# Side-chain substitutions in a minibinder against FlgB

A histidine stood out in the binding site, reached by two helices of the starting binder and hydrogen-bonded to both. It belonged to the target, the flagellar basal body rod protein FlgB from Thalassoglobus, and lay beside a largely hydrophobic helical surface.

Target sequence: MLQFPEHIERVSVLAEVSELRHRVISHNIANVNTPGYQRLDVSFDEHLFKARRQGQASEGAAPSIVQEPGEITKMDGNNVDIDSEIGHLNQNSMVFQMYSQILSTHLNTMRRALGQ

Starting minibinder, 94 residues: DHKLKKKKKYAIDEAKDFAKLAEKLVEQVKKSKNKKIKKLIKEIKKVVKEMNKEVKEAEKDDEVDEDKIDKIEEKVDLIADLLIELIPVIANLQ

Here is the predicted structure of the unmutated complex.
């Protein structure tokens, strides 16, 4: 049974959440002109997730897609602000890339240790 | 004995790789005036410096000391935690 260091498991979860968030933001952008569309977001509390794994919390720790109020509401009921969503997309892409660098660093270390 | 030598080599390699990663990320934001970033940078630099000293001591010692290996691994975990906290702050600078 292969076990990863705690920090690698943590980064892996955060990278998965970031990947999910990317898809949700992309969906919001794709619906910028859909009448009545309500933007979605990803809810994730890492501290609660960590506490649940230690048996200290009951529920609600997994990442979930939630409907969230936007900064604006248009005349057709749509609450997507395209400039805000693009900003969120860019921020999330940076987060994913940096977590991926941590994972890549770990994998390269393992590869060198195994290839010796 | 053989297992401990592999564990030592892995811990040292991981520590060196994470130190390089930490330096790369800190360099991106070393001129930031953001108080949270400054605090995180200061703490990251402190932990990296301490870890590098422990790595040098471990490299000089032919004997394998599991407590020293564990301390290096603890510092890698701490650096990783600090980097995880820093990453969203960097991303928000756009």
């Amino acid at each position: 049974m292969l076990q990863f260091p705690e920090h690698i498991e943590r980064v892996s979860v955060l990278a998965e959440v970031s990947e999910l968030r990317h898809r949700v933001i992309s969906h919001n952008i794709a619906n910028v002109n859909t009448p009545g569309y309500q933007r979605l977001d990803v809810s994730f509390d890492e501290h609660l997730f960590k506490a649940r794994r230690q048996g200290q919390a009951s529920e609600g720790a997994a990442p979930s897609i939630v409907q969230e109020p936007g900064e604006i509401t248009k005349m057709d009921g749509n609450n997507v602000d395209i400039d805000s969503e693009i900003g969120h997309l860019n921020q999330n892409s940076m987060v994913f890339q940096m977590y991926s660098q941590i994972l890549s660093t770990h994998l390269n270390t393992m590869r060198r240790a195994l290839g010796q | 004995d053989h297992k401990l030598k592999k564990k030592k080599k892995y811990a040292i390699d991981e520590a060196k790789d994470f130190a390089k990663l930490a330096e790369k990320l800190v360099e991106q934001v070393k001129k930031s005036k953001n108080k949270k970033i400054k605090k995180l940078i200061k703490e990251i630099k402190k932990v990296v410096k301490e870890m590098n000293k422990e790595v040098k001591e471990a490299e000089k010692d032919d004997e394998v000391d599991e407590d020293k290996i564990d301390k290096i691994e603890e510092k890698v975990d701490l650096i990783a935690d600090l980097l995880i906290e820093l990453i969203p702050v960097i991303a928000n600078l756009q």

All structures and binding outcomes described here were computational estimates, and none was measured. Each variant was made from the working design, the best sequence up to that point, and compared with it. Mutations always refer to the binder.

## 1. p.Asp81Trp/p.Ala91Met

Carrying p.Asp81Trp/p.Ala91Met, the binder was predicted to bind worse than the starting design, which was retained. On helix 3, Trp81 exchanged a salt bridge to target Arg10 for packing against target Glu6, His7 and Arg10. Met91 stayed with target Gln91 but moved from target Met94 to Val95. Either bulky replacement may have fitted poorly.

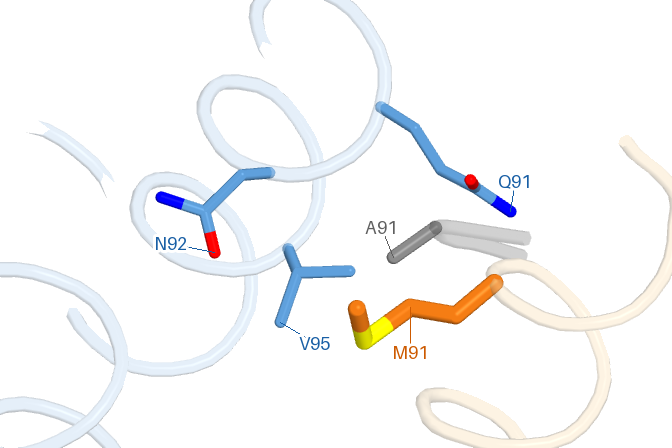
The p.Ala91Met mutation (old side chain gray, new orange) with target Gln91, Asn92 and Val95 (blue), the old binder superposed on the new pose. Only one of the repeated predictions is pictured each time, with dashes for its possible hydrogen bonds; the text follows the consensus of the predictions, so the two can differ.

## 2. p.Tyr10Leu/p.Leu21Tyr

Once p.Tyr10Leu/p.Leu21Tyr was made, the binder was expected to grip about as tightly as the working design, and the pair was not adopted. On helix 1, Leu10 lost the tyrosine's hydrogen bond to target His106. Tyr21 still met target Ile102, reached target Gln101 and bonded to the backbone of target Met98. Loss and gain may have cancelled.

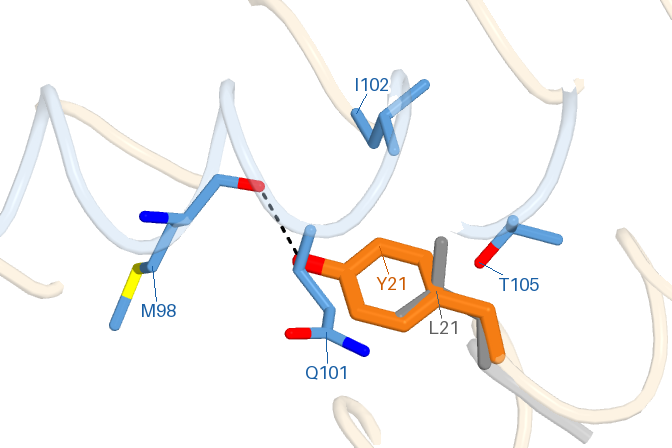
The p.Leu21Tyr mutation beside target Met98, Gln101, Ile102 and Thr105.

## 3. p.Asp13Glu/p.Asp17Glu/p.Val76Ala/p.Ile90Leu

Grafting p.Asp13Glu/p.Asp17Glu/p.Val76Ala/p.Ile90Leu onto the working design loosened its predicted grip, and the variant was discarded. Binder Asp17 had formed a hydrogen bond to target Thr109 and a salt bridge to target Arg112. The longer Glu17 made neither, although binder Glu13 took over the arginine. Binder Leu90 also lost the isoleucine's contact with target Met98, suggesting that similar chemistry did not guarantee a similar fit.

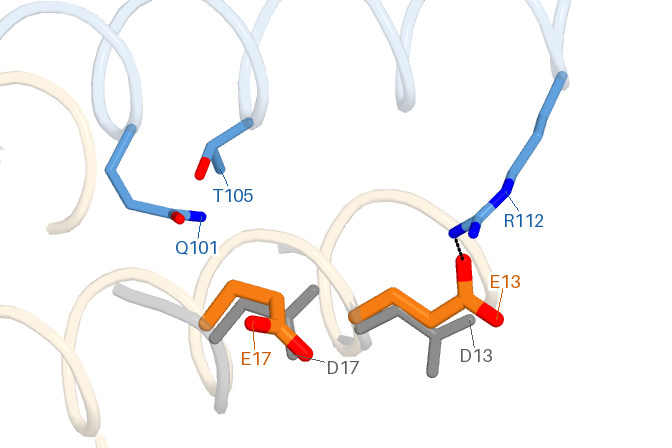
The p.Asp13Glu/p.Asp17Glu mutations with target Gln101, Thr105 and Arg112, the old binder superposed on the new pose.

## 4. p.Asp17Glu/p.Leu21Ala/p.Leu25Asp/p.Leu83Gly

Engineered into the working design, p.Asp17Glu/p.Leu21Ala/p.Leu25Asp/p.Leu83Gly weakened modelled binding and was set aside. Binder position 17 again lost its polar partners, Ala21 fell short of target Ile102, and Asp25 put a charge where leucine had covered target Met98. Glycine may also have destabilized the binder's helix 3.

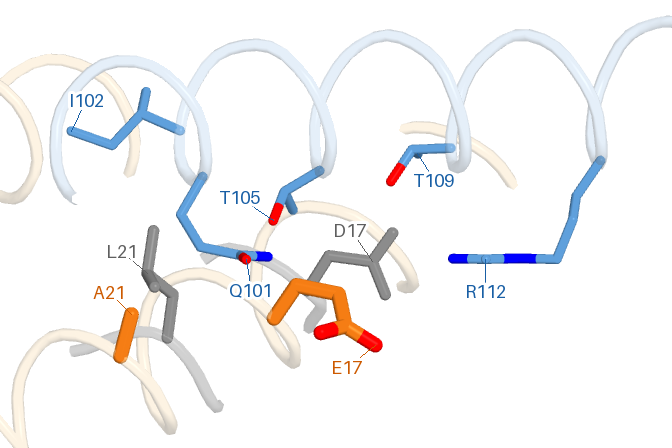
The p.Asp17Glu/p.Leu21Ala mutations near target Ile102, Thr105, Thr109 and Arg112.

## 5. p.Asp17Ser/p.Lys24Ile/p.Asp77Asn/p.Ile87Gln

Carrying p.Asp17Ser/p.Lys24Ile/p.Asp77Asn/p.Ile87Gln, the binder was predicted to bind far worse and was rejected. It could not be placed reliably, so its new contacts were unknown. Serine removed the charge facing target Arg112, and glutamine brought a polar group where binder Ile87 had rested among target Val95, Met98 and Tyr99. Either could have contributed.

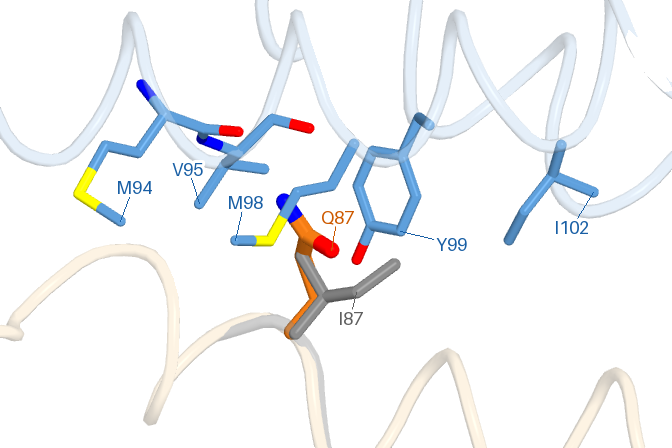
The p.Ile87Gln mutation with target Val95, Met98 and Tyr99, the variant superposed on the earlier pose.

## 6. p.Leu83Val/p.Ala91Thr

Once p.Leu83Val/p.Ala91Thr was made, the expected grip was looser, and neither mutation was kept. Binder Val83 gained contact with target Met98, but Thr91 lost the alanine's packing against target Gln91 and Met94. Both replacements were β-branched, a shape that may have suited helix 3 poorly.

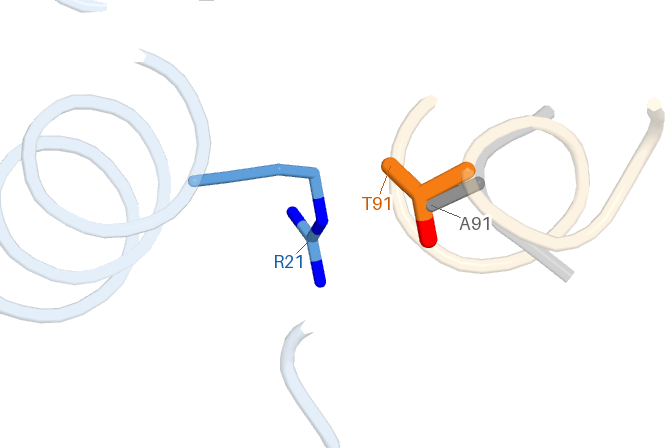
The p.Ala91Thr mutation with target Arg21, the old binder superposed on the new pose.

## 7. p.Asp17Trp/p.Phe18Met

Grafting p.Asp17Trp/p.Phe18Met onto the working design greatly loosened its computed grip, and the pair was dropped. No trustworthy complex emerged. Tryptophan could not reproduce the salt bridge to target Arg112, and methionine lacked the ring that had lain against target His7, Ile102 and Thr105, so helix 1 may have lost neighbouring anchors together.

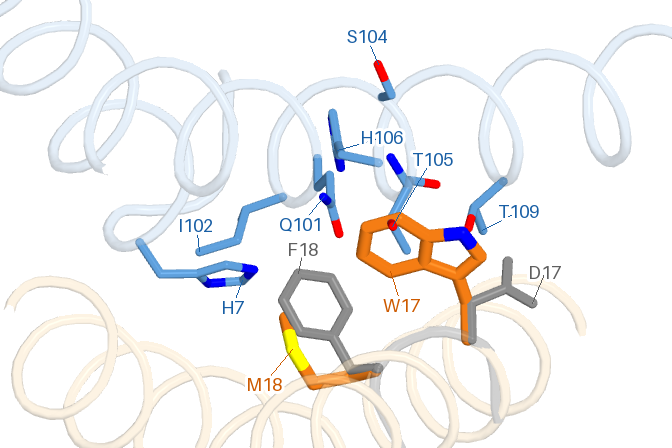
The p.Asp17Trp/p.Phe18Met mutations with target His7, Ile102, Thr105 and Thr109, the variant superposed on the earlier pose.

## 8. p.Lys9Glu/p.Asp17Glu/p.Lys24Arg/p.Ile87Leu

Engineered into the working design, p.Lys9Glu/p.Asp17Glu/p.Lys24Arg/p.Ile87Leu sharply weakened predicted binding and was discarded. The binder's placement was too uncertain for contacts to explain this. Possible causes included charge reversal beside target Gln116, a longer acid facing target Arg112, and altered branching against target Val95, Met98 and Tyr99.

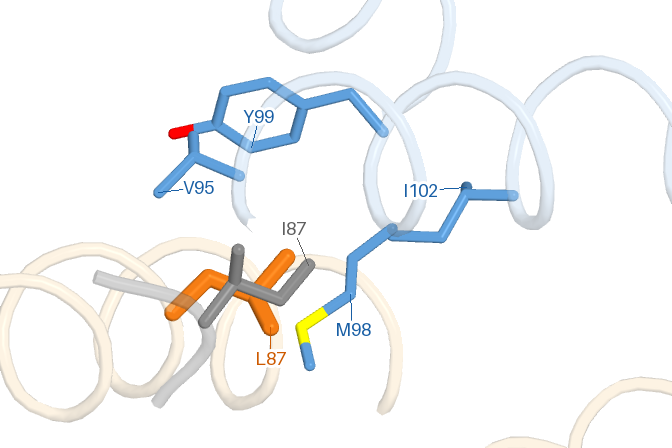
The p.Ile87Leu mutation beside target Val95, Met98, Tyr99 and Ile102.

## 9. p.Phe18Arg/p.Val76Ile

Carrying p.Phe18Arg/p.Val76Ile, the binder was computed to bind worse, and the working design stood. Binder Arg18 hydrogen-bonded to target His7 but gave up the ring's packing against target Ile102 and Thr105, while binder Ile76 found no lasting partner. A charged side chain probably covered this partly nonpolar patch less well.

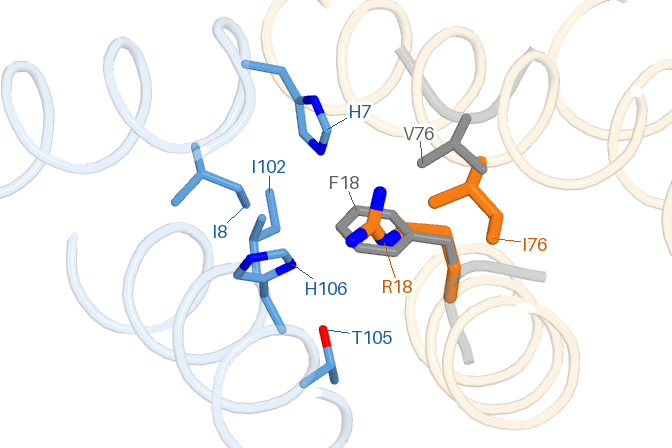
The p.Phe18Arg/p.Val76Ile mutations near target His7, Ile8, Ile102, Thr105 and His106.

## 10. p.Asp17Arg/p.Leu21Glu/p.Val76Ala/p.Ile87Leu

Once p.Asp17Arg/p.Leu21Glu/p.Val76Ala/p.Ile87Leu was made, the binder was expected to grip far more loosely and was rejected. Without a dependable structure, the cause could only be inferred. Binder Arg17 may have repelled target Arg112, and Glu21 placed an acid where leucine had met the nonpolar target Ile102.

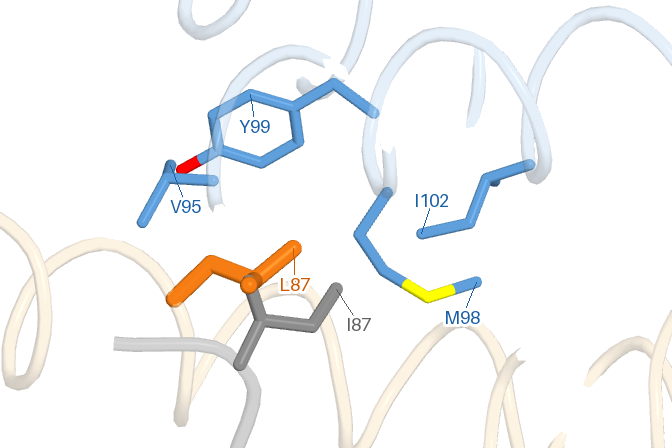
The p.Ile87Leu mutation with target Val95, Met98, Tyr99 and Ile102.

## 11. p.Glu14Lys/p.Leu25Phe

Grafting p.Glu14Lys/p.Leu25Phe onto the working design improved its predicted grip, and both mutations were carried forward. Where binder Leu25 had met only target Met98, Phe25 spanned Met98, Gln101 and Ile102. Binder Lys14 lost the glutamate's hydrogen bond to target His7, while binder Phe18 and Leu21 gained target His106 and Thr105, respectively. Broader aromatic coverage was a plausible cause, although neither mutation was tested alone.

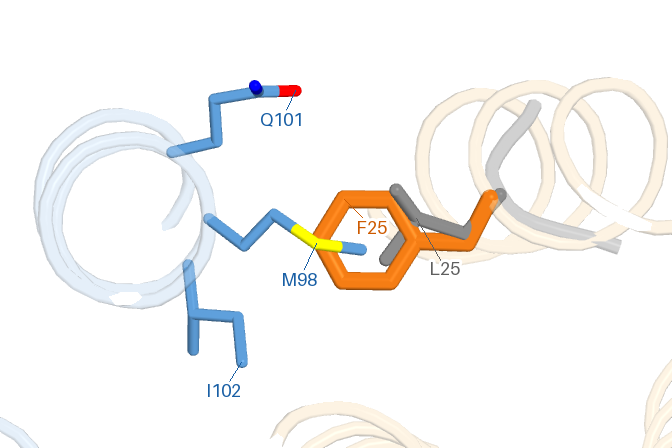
The p.Leu25Phe mutation beside target Met98, Gln101 and Ile102.

## 12. p.Asp13His/p.Ile90Phe

Engineered into the working design, p.Asp13His/p.Ile90Phe loosened modelled binding and was not kept. Binder His13, like the aspartate, only grazed target Arg112. Near the end of helix 3, Phe90 met target Met94 instead of Met98, suggesting that isoleucine had suited this position better.

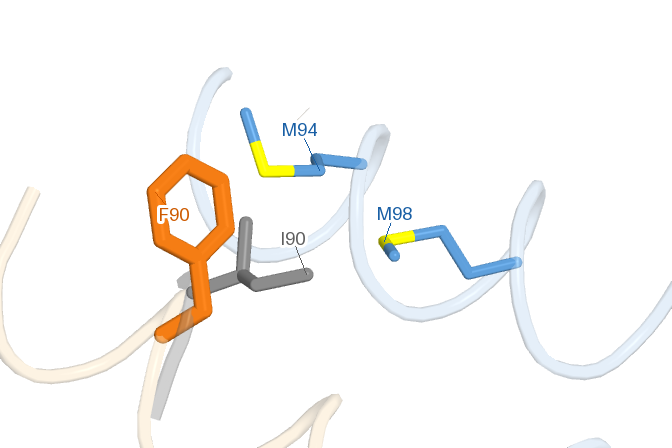
The p.Ile90Phe mutation with target Met94 and Met98.

## 13. p.Ala80Leu/p.Ile87Pro

Carrying p.Ala80Leu/p.Ile87Pro, the binder was predicted to bind better and became the working design. Leu80 kept the alanine's contact with target His7 and extended to target Phe4, which binder Lys14 and Phe18 now also touched. Although proline usually disturbs helices, binder Pro87 still rested against target Val95, Met98 and Tyr99. Enclosing the target's phenylalanine may have supplied the gain, but the mutations were not separated.

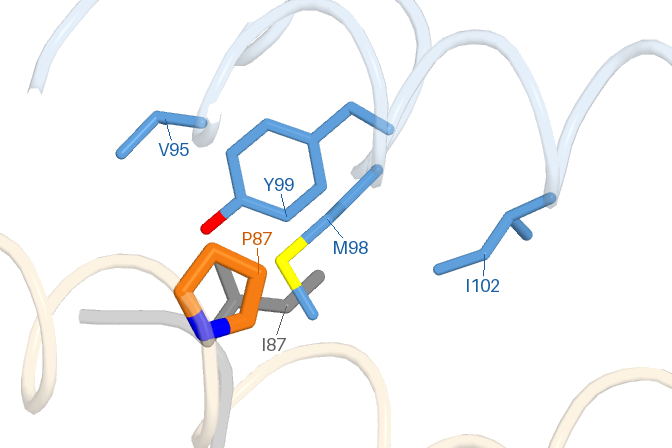
The p.Ile87Pro mutation beside target Val95, Met98, Tyr99 and Ile102.

## 14. p.Asp17Thr/p.Lys24Asn

Once p.Asp17Thr/p.Lys24Asn was made, the binder was expected to hold the target more loosely, and the pair was dropped. Asn24 preserved a hydrogen bond to target Gln101. Thr17 lay against target Thr105 and Thr109 but offered target Arg112 a hydrogen bond in place of a salt bridge. A new bridge from binder Asp13 to that arginine apparently did not compensate.

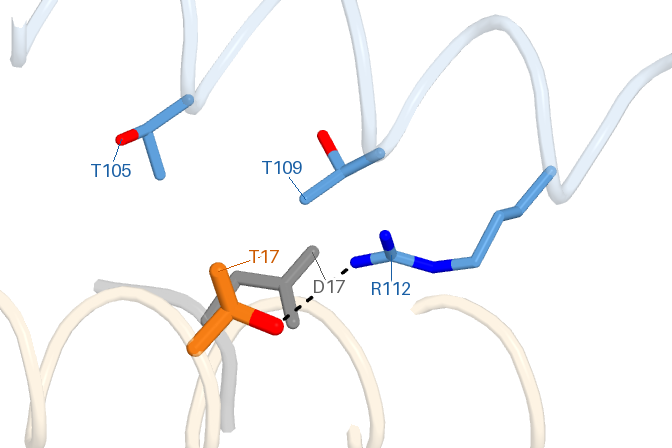
The p.Asp17Thr mutation with target Thr105, Thr109 and Arg112.

## 15. p.Asp13Leu/p.Asp77Ser/p.Asp81Ile/p.Pro88Gln

Grafting p.Asp13Leu/p.Asp77Ser/p.Asp81Ile/p.Pro88Gln onto the working design improved its computed grip, and all four were adopted. Leu13 settled against target Thr109, Arg112 and Ala113, a surface the aspartate had only skimmed. Ile81 maintained contact with target His7, Ser77 gave up hydrogen bonds to target Phe4 and His7, and Gln88 scarcely met the target. Added nonpolar packing, reduced negative charge or removal of a helical proline could each have helped.

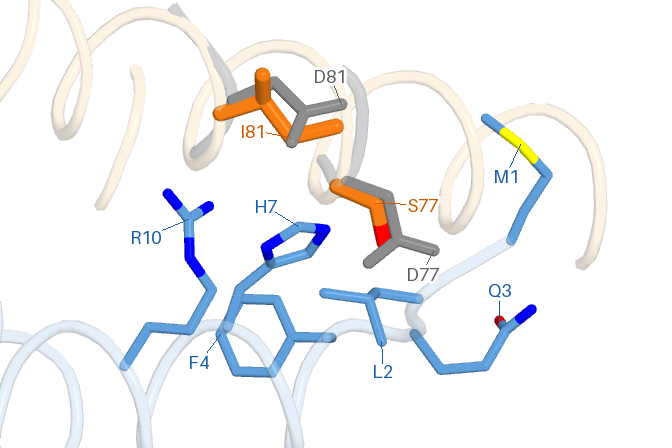
The p.Asp77Ser/p.Asp81Ile mutations near target Gln3, Phe4, His7 and Arg10.

## 16. p.Leu80Phe/p.Ile84Leu

Engineered into the working design, p.Leu80Phe/p.Ile84Leu weakened predicted binding and was set aside. Phe80 kept the leucine's partners and added target Val11 and Ile102, while Leu84 exchanged target His7 for Tyr99. Binder Ile81 lost target His7, and binder Lys14 lost target Phe4. Crowding was possible, but the contacts gave no clear explanation.

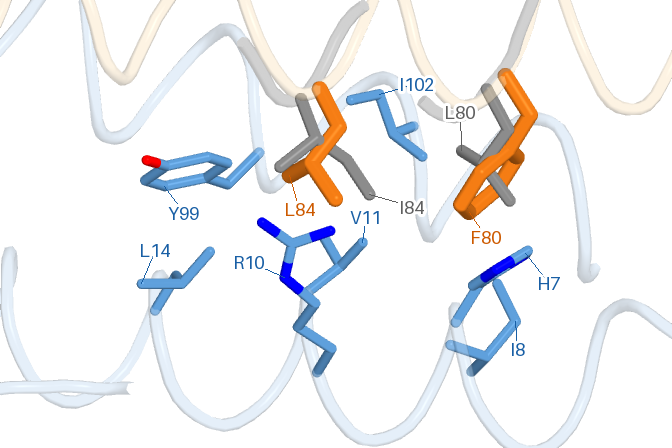
The p.Leu80Phe/p.Ile84Leu mutations with target His7, Ile8, Arg10, Val11, Tyr99 and Ile102.

## 17. p.Gln28Ile/p.Gln94Leu

Carrying p.Gln28Ile/p.Gln94Leu, the binder was predicted to bind much like the working design, which was retained. Ile28 on helix 1 gained packing against target Met94. The binder's terminal Leu94 lost a hydrogen bond to target His88 but lay against it and target Gln91. These peripheral exchanges seemed to matter little or to offset each other.

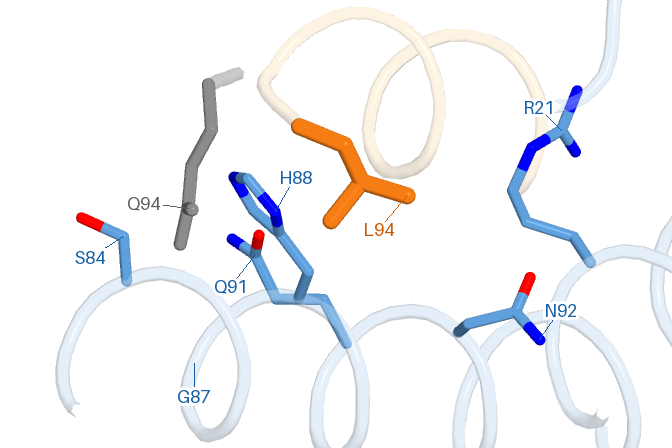
The p.Gln94Leu mutation near target Gly87, His88, Gln91 and Asn92.

## The resulting design and the preferences of the site

The best design was variant 15, which had accumulated p.Asp13Leu/p.Glu14Lys/p.Leu25Phe/p.Asp77Ser/p.Ala80Leu/p.Asp81Ile/p.Ile87Pro/p.Pro88Gln. It was predicted to bind far better than the starting design, with a confidently modelled interface.

Final sequence: DHKLKKKKKYAILKAKDFAKLAEKFVEQVKKSKNKKIKKLIKEIKKVVKEMNKEVKEAEKDDEVDEDKIDKIEEKVSLILILLIELPQVIANLQ

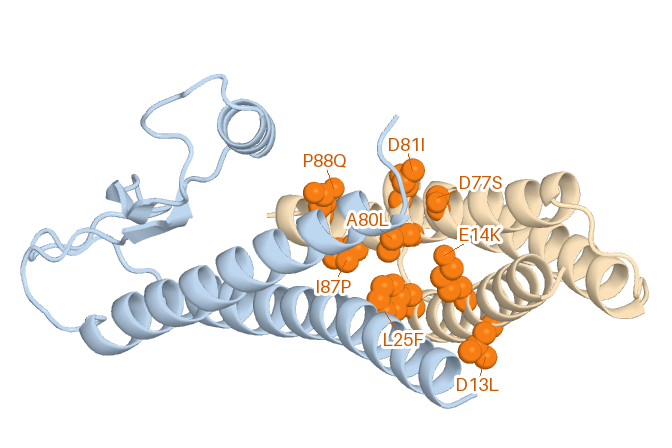
The whole final complex, with the target pale blue, the binder pale orange and side chains that differ from the start as orange spheres.

On binder helix 1, the predictions favored a short acid amid hydrophobic packing. Asp17 engaged target Thr109 and Arg112, and every variant replacing it fared worse, even with glutamate, although none changed it alone. Binder Leu13 flanked this anchor, the aromatic Phe18 lay against target Phe4, Thr105 and His106, and binder Leu21 and Phe25 covered the target face from Met98 to Thr105.

On helix 3, the predictions favored medium-sized aliphatic side chains: Leu80, Ile81 and Ile84 along the target helix from Phe4 to Val11, and Ile90 against target Val95 and Met98. Binder position 87 accommodated isoleucine or proline. Glutamine and leucine there appeared only in much poorer variants, all of which also lacked Asp17.

Because mutations always came in combination, the cautions remained inferences. The predictions argued against replacing binder Asp17 or Phe18, placing acids at binder positions 21 or 25, adding aromatic bulk at 80, 81 or 90, and enlarging binder Ala91.